# Side-chain recognition between a minibinder and a Streptomyces acylphosphatase

Target acylphosphatase: MYRKRVIVSGAVQGVFFRDTCRATAAAQGVHGWVRNLPDSSVEAVFEGETGAVEQLVDWAHEGPPTAGVEHVEVYGEEPEGLDGFEIRETPPSGLSSDPSSGPPPGPDSAPLSGPQSGPPPGPSSAPPPDQDVPGASGGPSGP

Starting minibinder, 64 residues: SDEKLEEAAKELGVSKEEVEKVLNNEKGEETLLILAKYYSEESGDERKARAIKYILEKWRAKRQ

A model of the two together, with the target as the first chain:
Amino acid sequence: MYRKRVIVSGAVQGVFFRDTCRATAAAQGVHGWVRNLPDSSVEAVFEGETGAVEQLVDWAHEGPPTAGVEHVEVYGEEPEGLDGFEIRETPPSGLSSDPSSGPPPGPDSAPLSGPQSGPPPGPSSAPPPDQDVPGASGGPSGP
Amino acid sequence: SDEKLEEAAKELGVSKEEVEKVLNNEKGEETLLILAKYYSEESGDERKARAIKYILEKWRAKRQ
């Protein structure tokens, strides 16, 4: 099966986003959950058939008519076998009196130099390189 | 009334503040119609359907 997590930002709380998300997921047989986050975003997990999950991700870019969706972050995840679709409670916010805006995730460009001179631990048999082959399923570069 | 809006919010599992925001939203009718259809036709949850329809009625009254 297929699993996506989305973080939806904008005018997305107080607009019945969670209820309409559940209604849309149920109509398409998608399992998972949705919740408000303390930072005013909405978080959802969709699990199910590939096409149905992709339709939910597409729907999240619009939301209900009352929403003003500004941004959607999409993450792929390993399915865990969720059953049904629920609305979950908002987790407690981390209380911090610091005025710092949260830093973005790590930088796009990483330095190439790393300390890789240590001996590896004993051999771990990796499967052949037929996993995550970057050239085999790359998008076409056009005709 | 305010008491009926609180009962509707409680039935839907949302805060009264969320209901008030939808009442003040110009597209509230369209969202509420989606939910009324879902609760009446897909879920069969008549209590939630009635709660949504009450809020829809209040949304319409506010704009007429």
């Amino acid at each position: 099966m297929y699993r996506k997590r989305v973080i939806v930002s904008g005018a997305v709380q107080g607009v019945f986003f969670r209820d309409t998300c559940r209604a849309t997921a149920a109509a398409q047989g998608v399992h998972g959950w949705v919740r408000n986050l303390p930072d005013s975003s909405v978080e959802a997990v969709f699990e199910g058939e590939t096409g149905a999950v992709e339709q939910l991700v597409d729907w999240a870019h619009e939301g209900p008519p009352t929403a003003g969706v500004e941004h959607v972050e999409v993450y792929g995840e390993e399915p865990e076998g969720l059953d049904g679709f629920e609305i979950r409670e908002t987790p407690p916010s981390g209380l911090s009196s610091d005025p710092s805006s949260g830093p973005p995730p790590g930088p796009d460009s990483a330095p190439l130099s790393g300390p890789q001179s240590g001996p590896p631990p004993g051999p771990s048999s990796a499967p052949p390189p037929d996993q995550d082959v970057p050239g085999a399923s790359g998008g076409p570069s056009g005709p | 009334s305010d008491e009926k809006l609180e009962e509707a919010a409680k039935e839907l599992g949302v805060s009264k503040e969320e209901v008030e925001k939808v009442l003040n939203n110009e597209k509230g009718e369209e969202t509420l119609l989606i939910l009324a259809k879902y609760y009446s036709e897909e879920s069969g949850d008549e209590r939630k359907a009635r709660a949504i329809k009450y809020i829809l009625e209040k949304w319409r009254a506010k704009r007429q």

The site comprises two target loops, Gly14 to Phe16 and Pro64 to Thr66, and a helical stretch from Asp19 to Ala27. The binder meets the loops mainly with helix 2, its flanking loops and the start of helix 3, which continues along the target helix. All structures and outcomes here are computed, not measured.

## 1. K4E, L5I and E42I

Binder Lys4 and Leu5 in helix 1 and Glu42 in helix 3 make no steady target contact. With these substitutions, predicted affinity declines from that of the starting design, which remains the current lead. The new residues make no steady contact either, so the interface does not explain the loss.

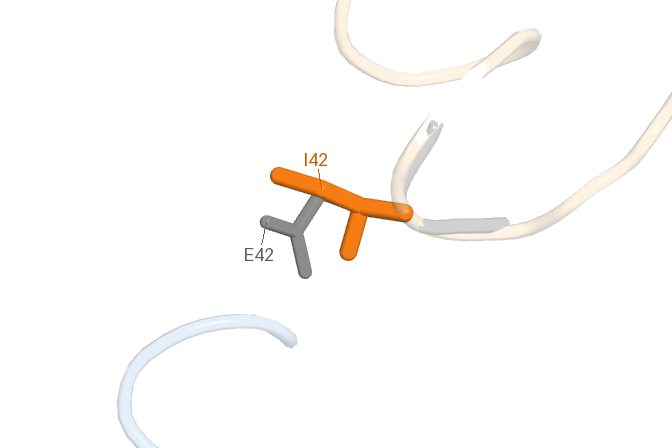
E42I, with no target residue near enough to draw; close-ups show old side chains in gray, new ones in orange and target residues in blue. Each close-up shows one of several predicted models, with close polar atoms joined by dashes; a bond that most other predictions lack is treated as absent in the text.

## 2. E18H, N25H and L35K

Binder Glu18 in helix 2 touches target Gly14 and forms a salt bridge with Arg18. The binder's loop residue Asn25 hydrogen-bonds to the target's Thr66 backbone, and its Leu35, in helix 3, rests against target Phe16, Asp19 and Thr20.

Modelled binding moves sharply downward, and no reliable pose emerges. Burying a charge at position 35 may contribute, but the three effects cannot be separated.

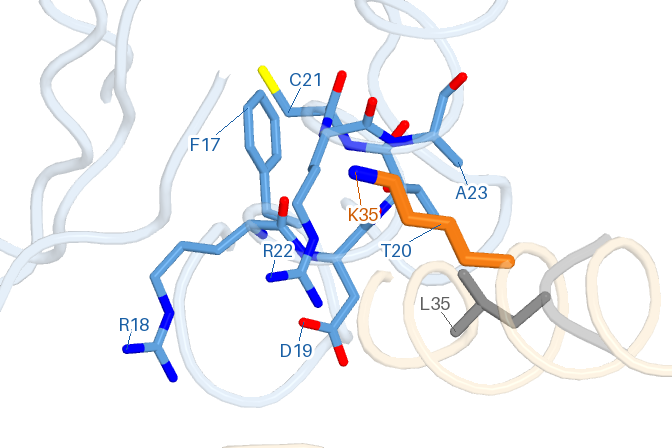
L35K overlaid on the earlier pose, near target Asp19, Thr20 and Ala23.

## 3. T31M

Binder Thr31 in helix 3 touches target Pro64 and hydrogen-bonds to the backbone and side chain of Thr66. When methionine takes its place, predicted affinity rises, and the variant becomes the current lead.

Met31 lies against target Phe16, Pro64 and Pro65. The pose shifts, giving binder Asn25 a hydrogen bond to the target's Pro65 backbone and breaking the salt bridge to Arg18. Nonpolar packing across both loops apparently outweighs the polar contacts lost.

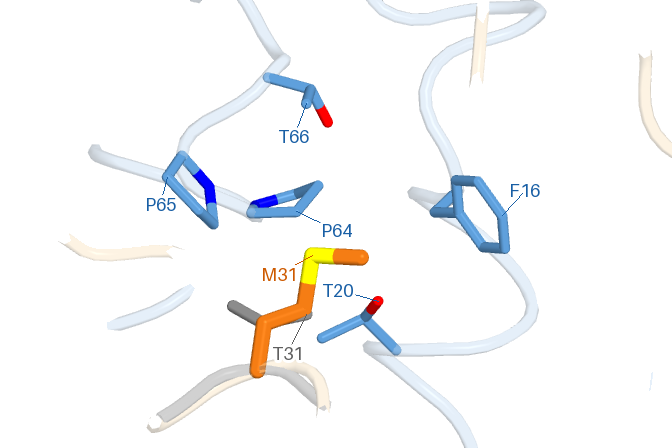
T31M among target Phe16, Pro64, Pro65 and Thr66.

## 4. V14M

Binder Val14, in the loop after helix 1, contacts target Phe16. In the model, V14M seems to diminish affinity greatly, and it is dropped.

Met14 keeps that contact, but binder Val22 loses target Phe16, and binder Lys27 exchanges packing on target Pro65 for a salt bridge with Glu62. The longer side chain may unsettle its neighbours.

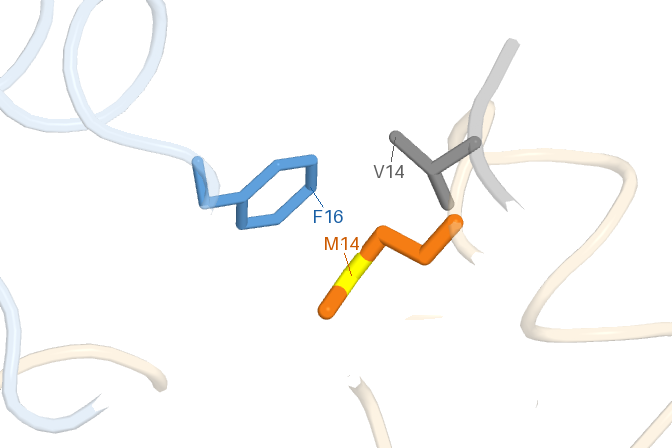
V14M beside target Phe16.

## 5. L35D

Binder Leu35 now sits against target Phe16 and Asp19. For L35D, the prediction is much weaker binding than the current lead's, with no dependable pose. Aspartate probably forfeits nonpolar packing while bringing a like charge close to target Asp19.

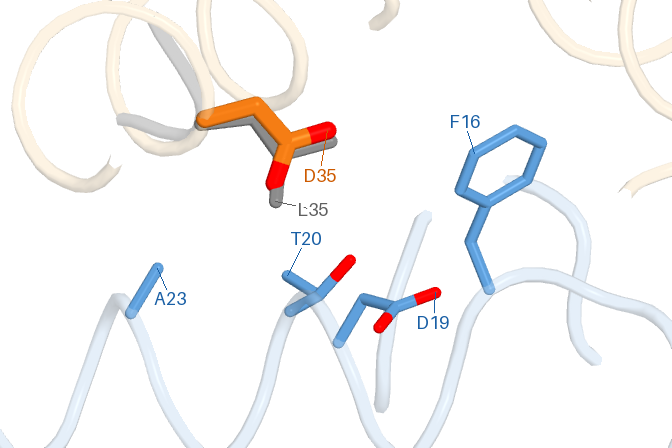
L35D overlaid on the earlier pose, near target Phe16 and Asp19.

## 6. L35Y

Tyrosine replaces the same leucine, next to target Phe16 and Asp19. Predicted affinity declines steeply from the current lead, so Leu35 stays. The pose is again uncertain; the space may not admit a bulky, hydroxyl-bearing ring.

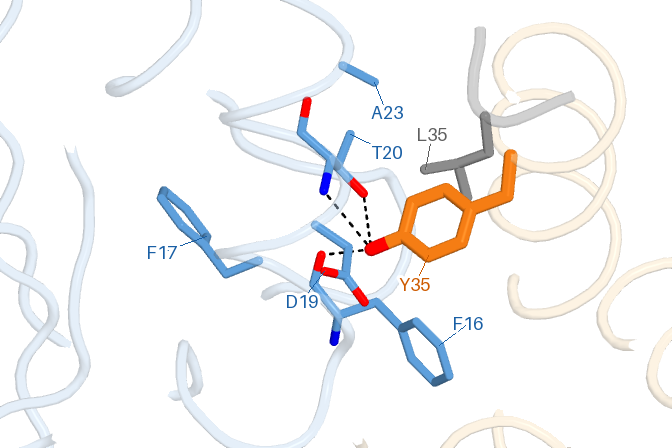
L35Y with target Phe16, Asp19, Thr20 and Ala23.

## 7. I34L and Y39W

In binder helix 3, Ile34 touches target Ala23, while binder Tyr39 only grazes target Asp19 and Arg22. Modelled binding moves upward, and both substitutions enter the current lead.

In a shifted pose, Leu34 retains target Ala23 and Trp39 settles against target Asp19. The broader indole ring may supply a fuller contact, although either substitution could account for the gain.

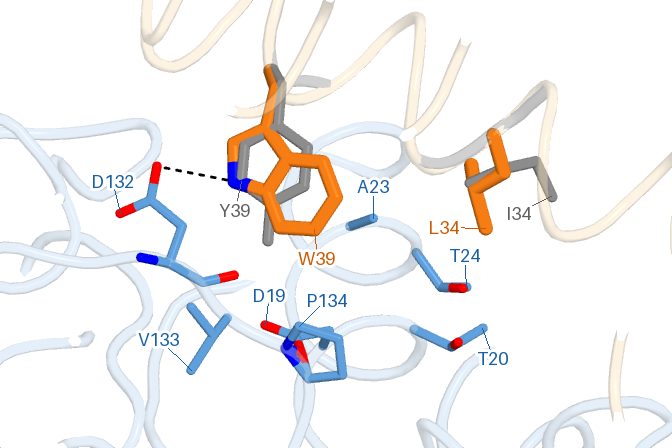
Y39W and I34L with target Asp19, Thr20, Ala23 and Thr24.

## 8. M31T

Binder Met31 spans target Phe16, Pro64 and Pro65. When threonine returns, predicted affinity falls a long way, and methionine is kept.

Thr31 recovers its hydrogen bonds to target Thr66, and the shifted pose restores the salt bridge to target Arg18. As in round 3, these polar contacts seem a poor exchange for methionine's nonpolar reach.

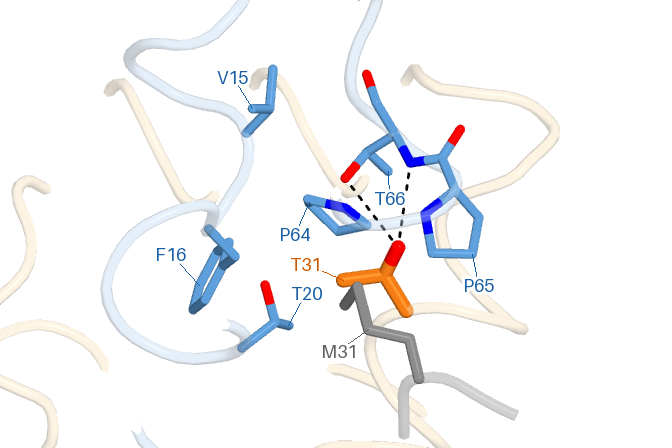
M31T among target Phe16, Pro64, Pro65 and Thr66.

## 9. V14M, S15Y and N25F

Of these binder loop residues, Val14 touches target Phe16, Ser15 has no steady partner, and Asn25 rests on target Pro65 and hydrogen-bonds to its backbone. The set seems to diminish computed affinity severely and is discarded.

Met14 still meets target Phe16, and Tyr15 finds no partner. Phe25 touches target Pro65 and Thr66 without the hydrogen bond. That loss may matter, but V14M is already costly alone.

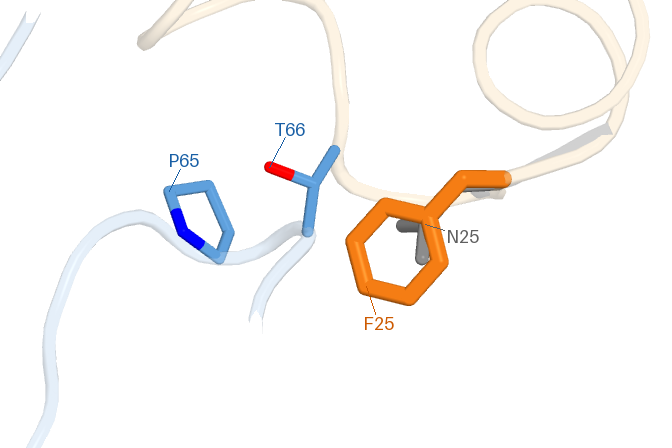
N25F beside target Pro65 and Thr66.

## 10. L34F, W39G and E42D

Along binder helix 3, Leu34 contacts target Ala23 and Trp39 contacts target Asp19; binder Glu42 has no steady partner. Binding is predicted to be far weaker than in the current lead, with no trustworthy pose. Phenylalanine may crowd the target helix, while glycine removes a ring and could loosen the binder's helix.

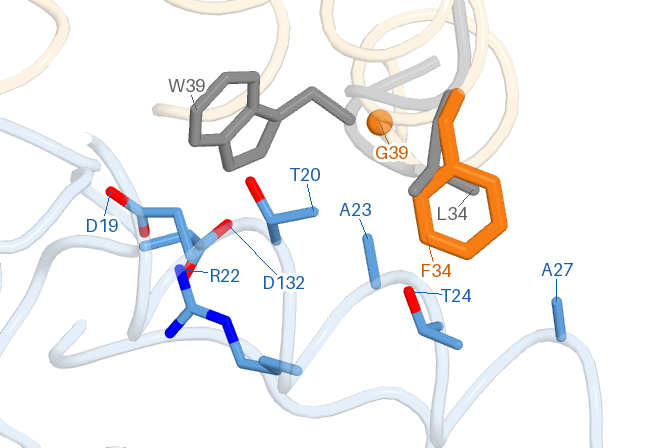
L34F and W39G overlaid on the earlier pose, near target Asp19, Arg22 and Ala23.

## 11. L35V and D45S

Binder Leu35 adjoins target Phe16 and Asp19, whereas the binder's loop residue Asp45 lacks a steady contact. Expected affinity shows a large decline from the current lead, and the pose is unresolved. Valine may be too short for the space leucine fills, though D45S could also contribute.

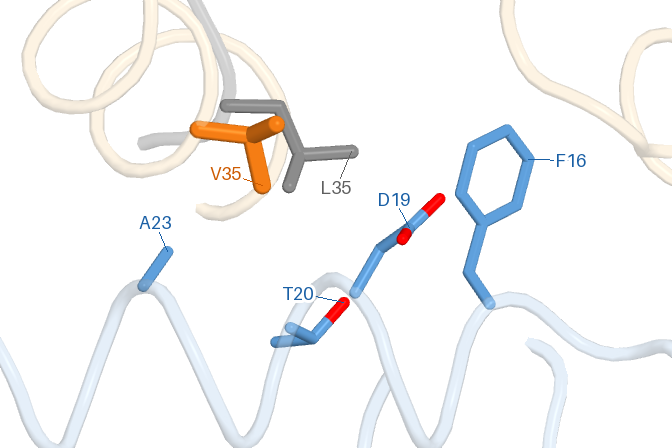
L35V with target Phe16, Asp19, Thr20 and Ala23.

## 12. G13A

Binder Gly13, in the loop after helix 1, has no lasting target contact. Modelled binding after G13A moves neither appreciably up nor down, and the current lead keeps glycine. The pose shifts, but Ala13 also lacks a partner, which may explain the tolerance.

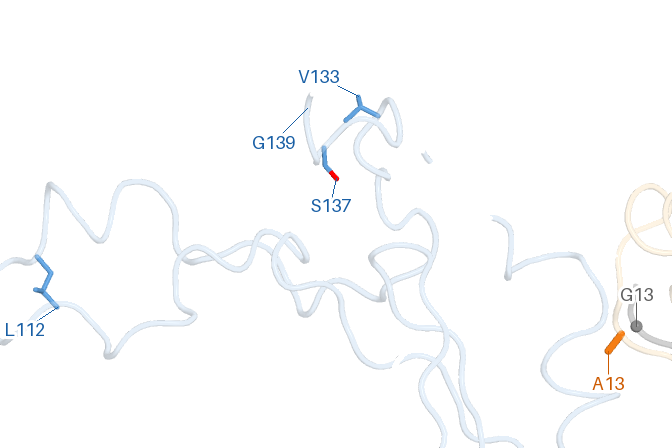
G13A with target Leu112, Val133, Ser137 and Gly139.

## 13. E11D, S15V and K48L

Binder Glu11 in helix 1, Ser15 in a loop and Lys48 in helix 4 all lack steady target contacts. When these substitutions go in, predicted affinity falls sharply, and none is retained. No reliable pose remains, and the original contacts offer no explanation.

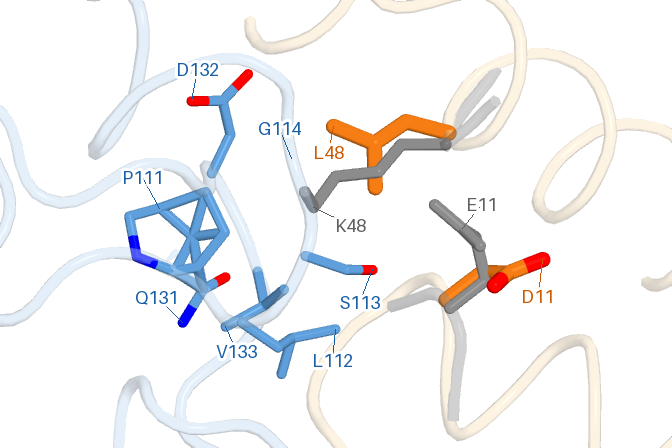
K48L and E11D overlaid on the earlier pose, near target Pro111 to Gly114 and Gln131 to Val133.

## 14. E18S

Binder Glu18 lies against target Gly14. E18S seems to diminish modelled affinity and is not kept. In a shifted pose, Ser18 hydrogen-bonds to the target's Gly14 backbone and touches Phe16. These contacts do not explain the loss, though a small polar residue may cover the loop poorly.

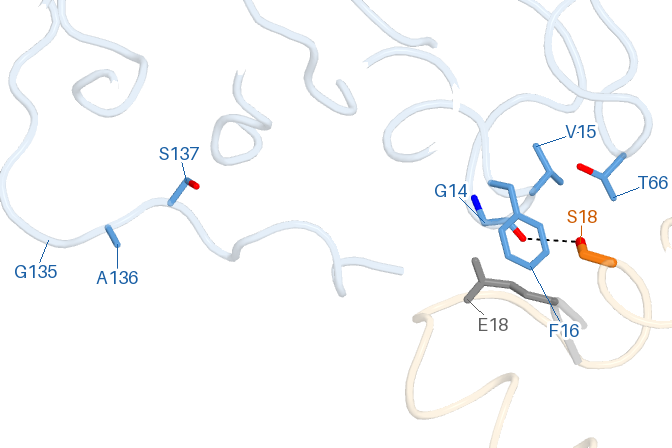
E18S with target Gly14, Val15, Phe16 and Thr66.

## 15. V14R, V22T and R47N

Binder Val14 and Val22 both contact target Phe16, with Val22, in helix 2, also reaching target Thr66. Binder Arg47 in helix 4 has no steady partner. The prediction is weakened binding relative to the current lead.

Arg14 retains target Phe16 and forms a salt bridge with Asp19, but approaches the like charge of target Arg18. Binder Thr22 merely brushes valine's former partners, and Asn47 has none. Repulsion and looser packing are both plausible causes.

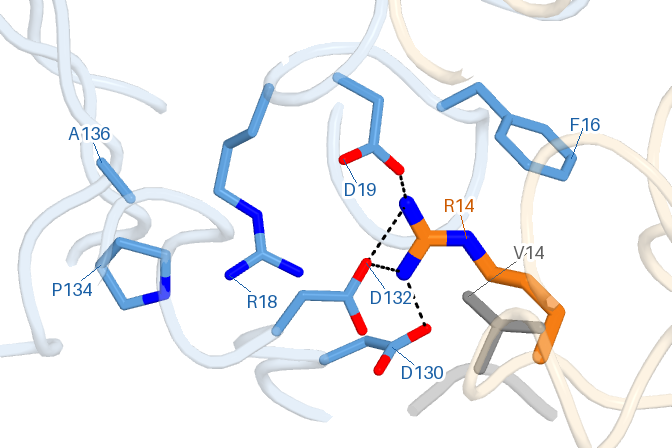
V14R with target Phe16, Arg18 and Asp19.

## 16. E11Y, E18L and K37R

Binder Glu18 touches target Gly14, while binder Glu11 and Lys37, the latter in helix 3, have no steady contacts. Predicted affinity improves on the current lead, and all three substitutions are carried forward.

The pose shifts, and Leu18 nestles against target Val15, Phe16 and Thr66. Binder Tyr11 and Arg37 gain no partners, so leucine's nonpolar bridge between the loops is the likeliest cause, although it is not tested alone.

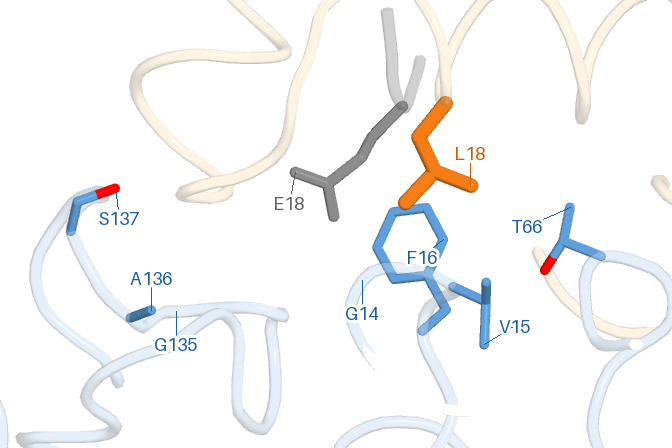
E18L with target Gly14, Val15, Phe16 and Thr66.

## 17. L18E and M31T

Binder Leu18 and Met31 each link target Phe16 to the Pro64 to Thr66 loop. With both reverted, modelled binding moves far downward, and the current lead stands.

Glu18 hydrogen-bonds to the target's Phe16 backbone and Thr31 to target Thr66, but binder Leu34 and Trp39 lose their packing on the target helix. Hydrogen bonds again seem insufficient, though M31T alone could explain the drop.

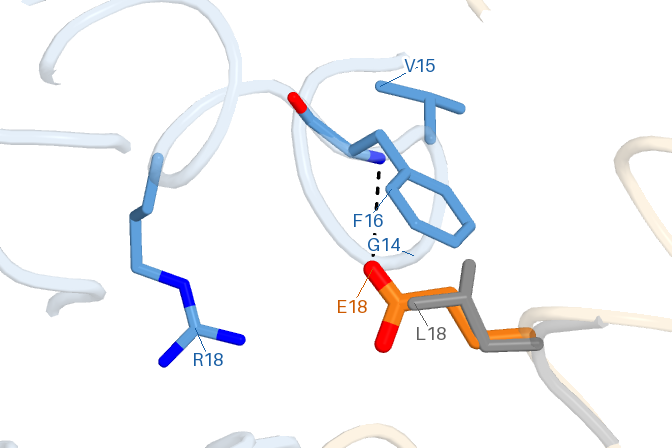
L18E with target Gly14, Val15, Phe16 and Arg18.

## 18. L18D and W39Y

Binder Leu18 covers target Val15, Phe16 and Thr66, and binder Trp39 rests on target Asp19. The pair seems to diminish predicted affinity greatly and is not adopted.

Asp18 touches target Gly14 and Phe16, while Tyr39 hydrogen-bonds to target Arg22. Reduced nonpolar coverage at either position may be responsible.

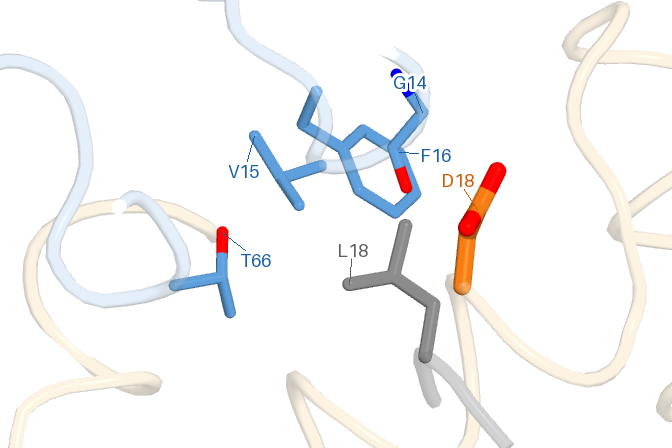
L18D with target Gly14, Val15, Phe16 and Thr66.

## The resulting design and the target's preferences

The best design comes from round 16. It carries E11Y, E18L, T31M, I34L, K37R and Y39W, has a confidently modelled interface, and is predicted to bind far better than the starting design.

Final sequence: SDEKLEEAAKYLGVSKELVEKVLNNEKGEEMLLLLARYWSEESGDERKARAIKYILEKWRAKRQ

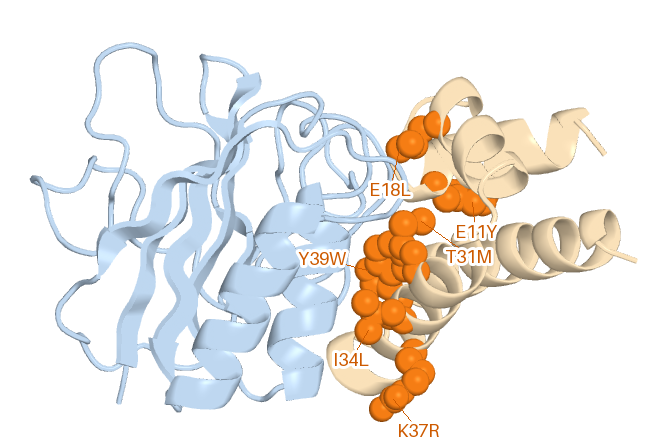
The final complex, with the target pale blue, the binder pale orange and side chains that differ from the start as orange spheres.

The predictions favor a nonpolar cluster around target Phe16, built from binder Val14, Leu18, Val22, Met31 and Leu35. The best-supported gain is Met31, whose long, flexible side chain also reaches target Pro64 and Pro65. Fit appears to matter as much as hydrophobicity: position 14 prefers valine to methionine, and every variant lacking Leu35 fares much worse.

Against the target helix, the favored design places aliphatic Leu34 on target Ala23 and Thr24, and the broad ring of Trp39 on target Asp19. Like Leu18, both are supported only in combination with other substitutions. Binder Tyr38 adds packing and a hydrogen bond to target Arg22, and binder Asn25 bonds to the target's Pro65 backbone.

The predictions argue against charged, aromatic or shortened side chains at binder position 35, small polar ones at 18 and 31, and giving up close nonpolar packing to gain a hydrogen bond or salt bridge. Even substitutions outside the interface can lower predicted affinity.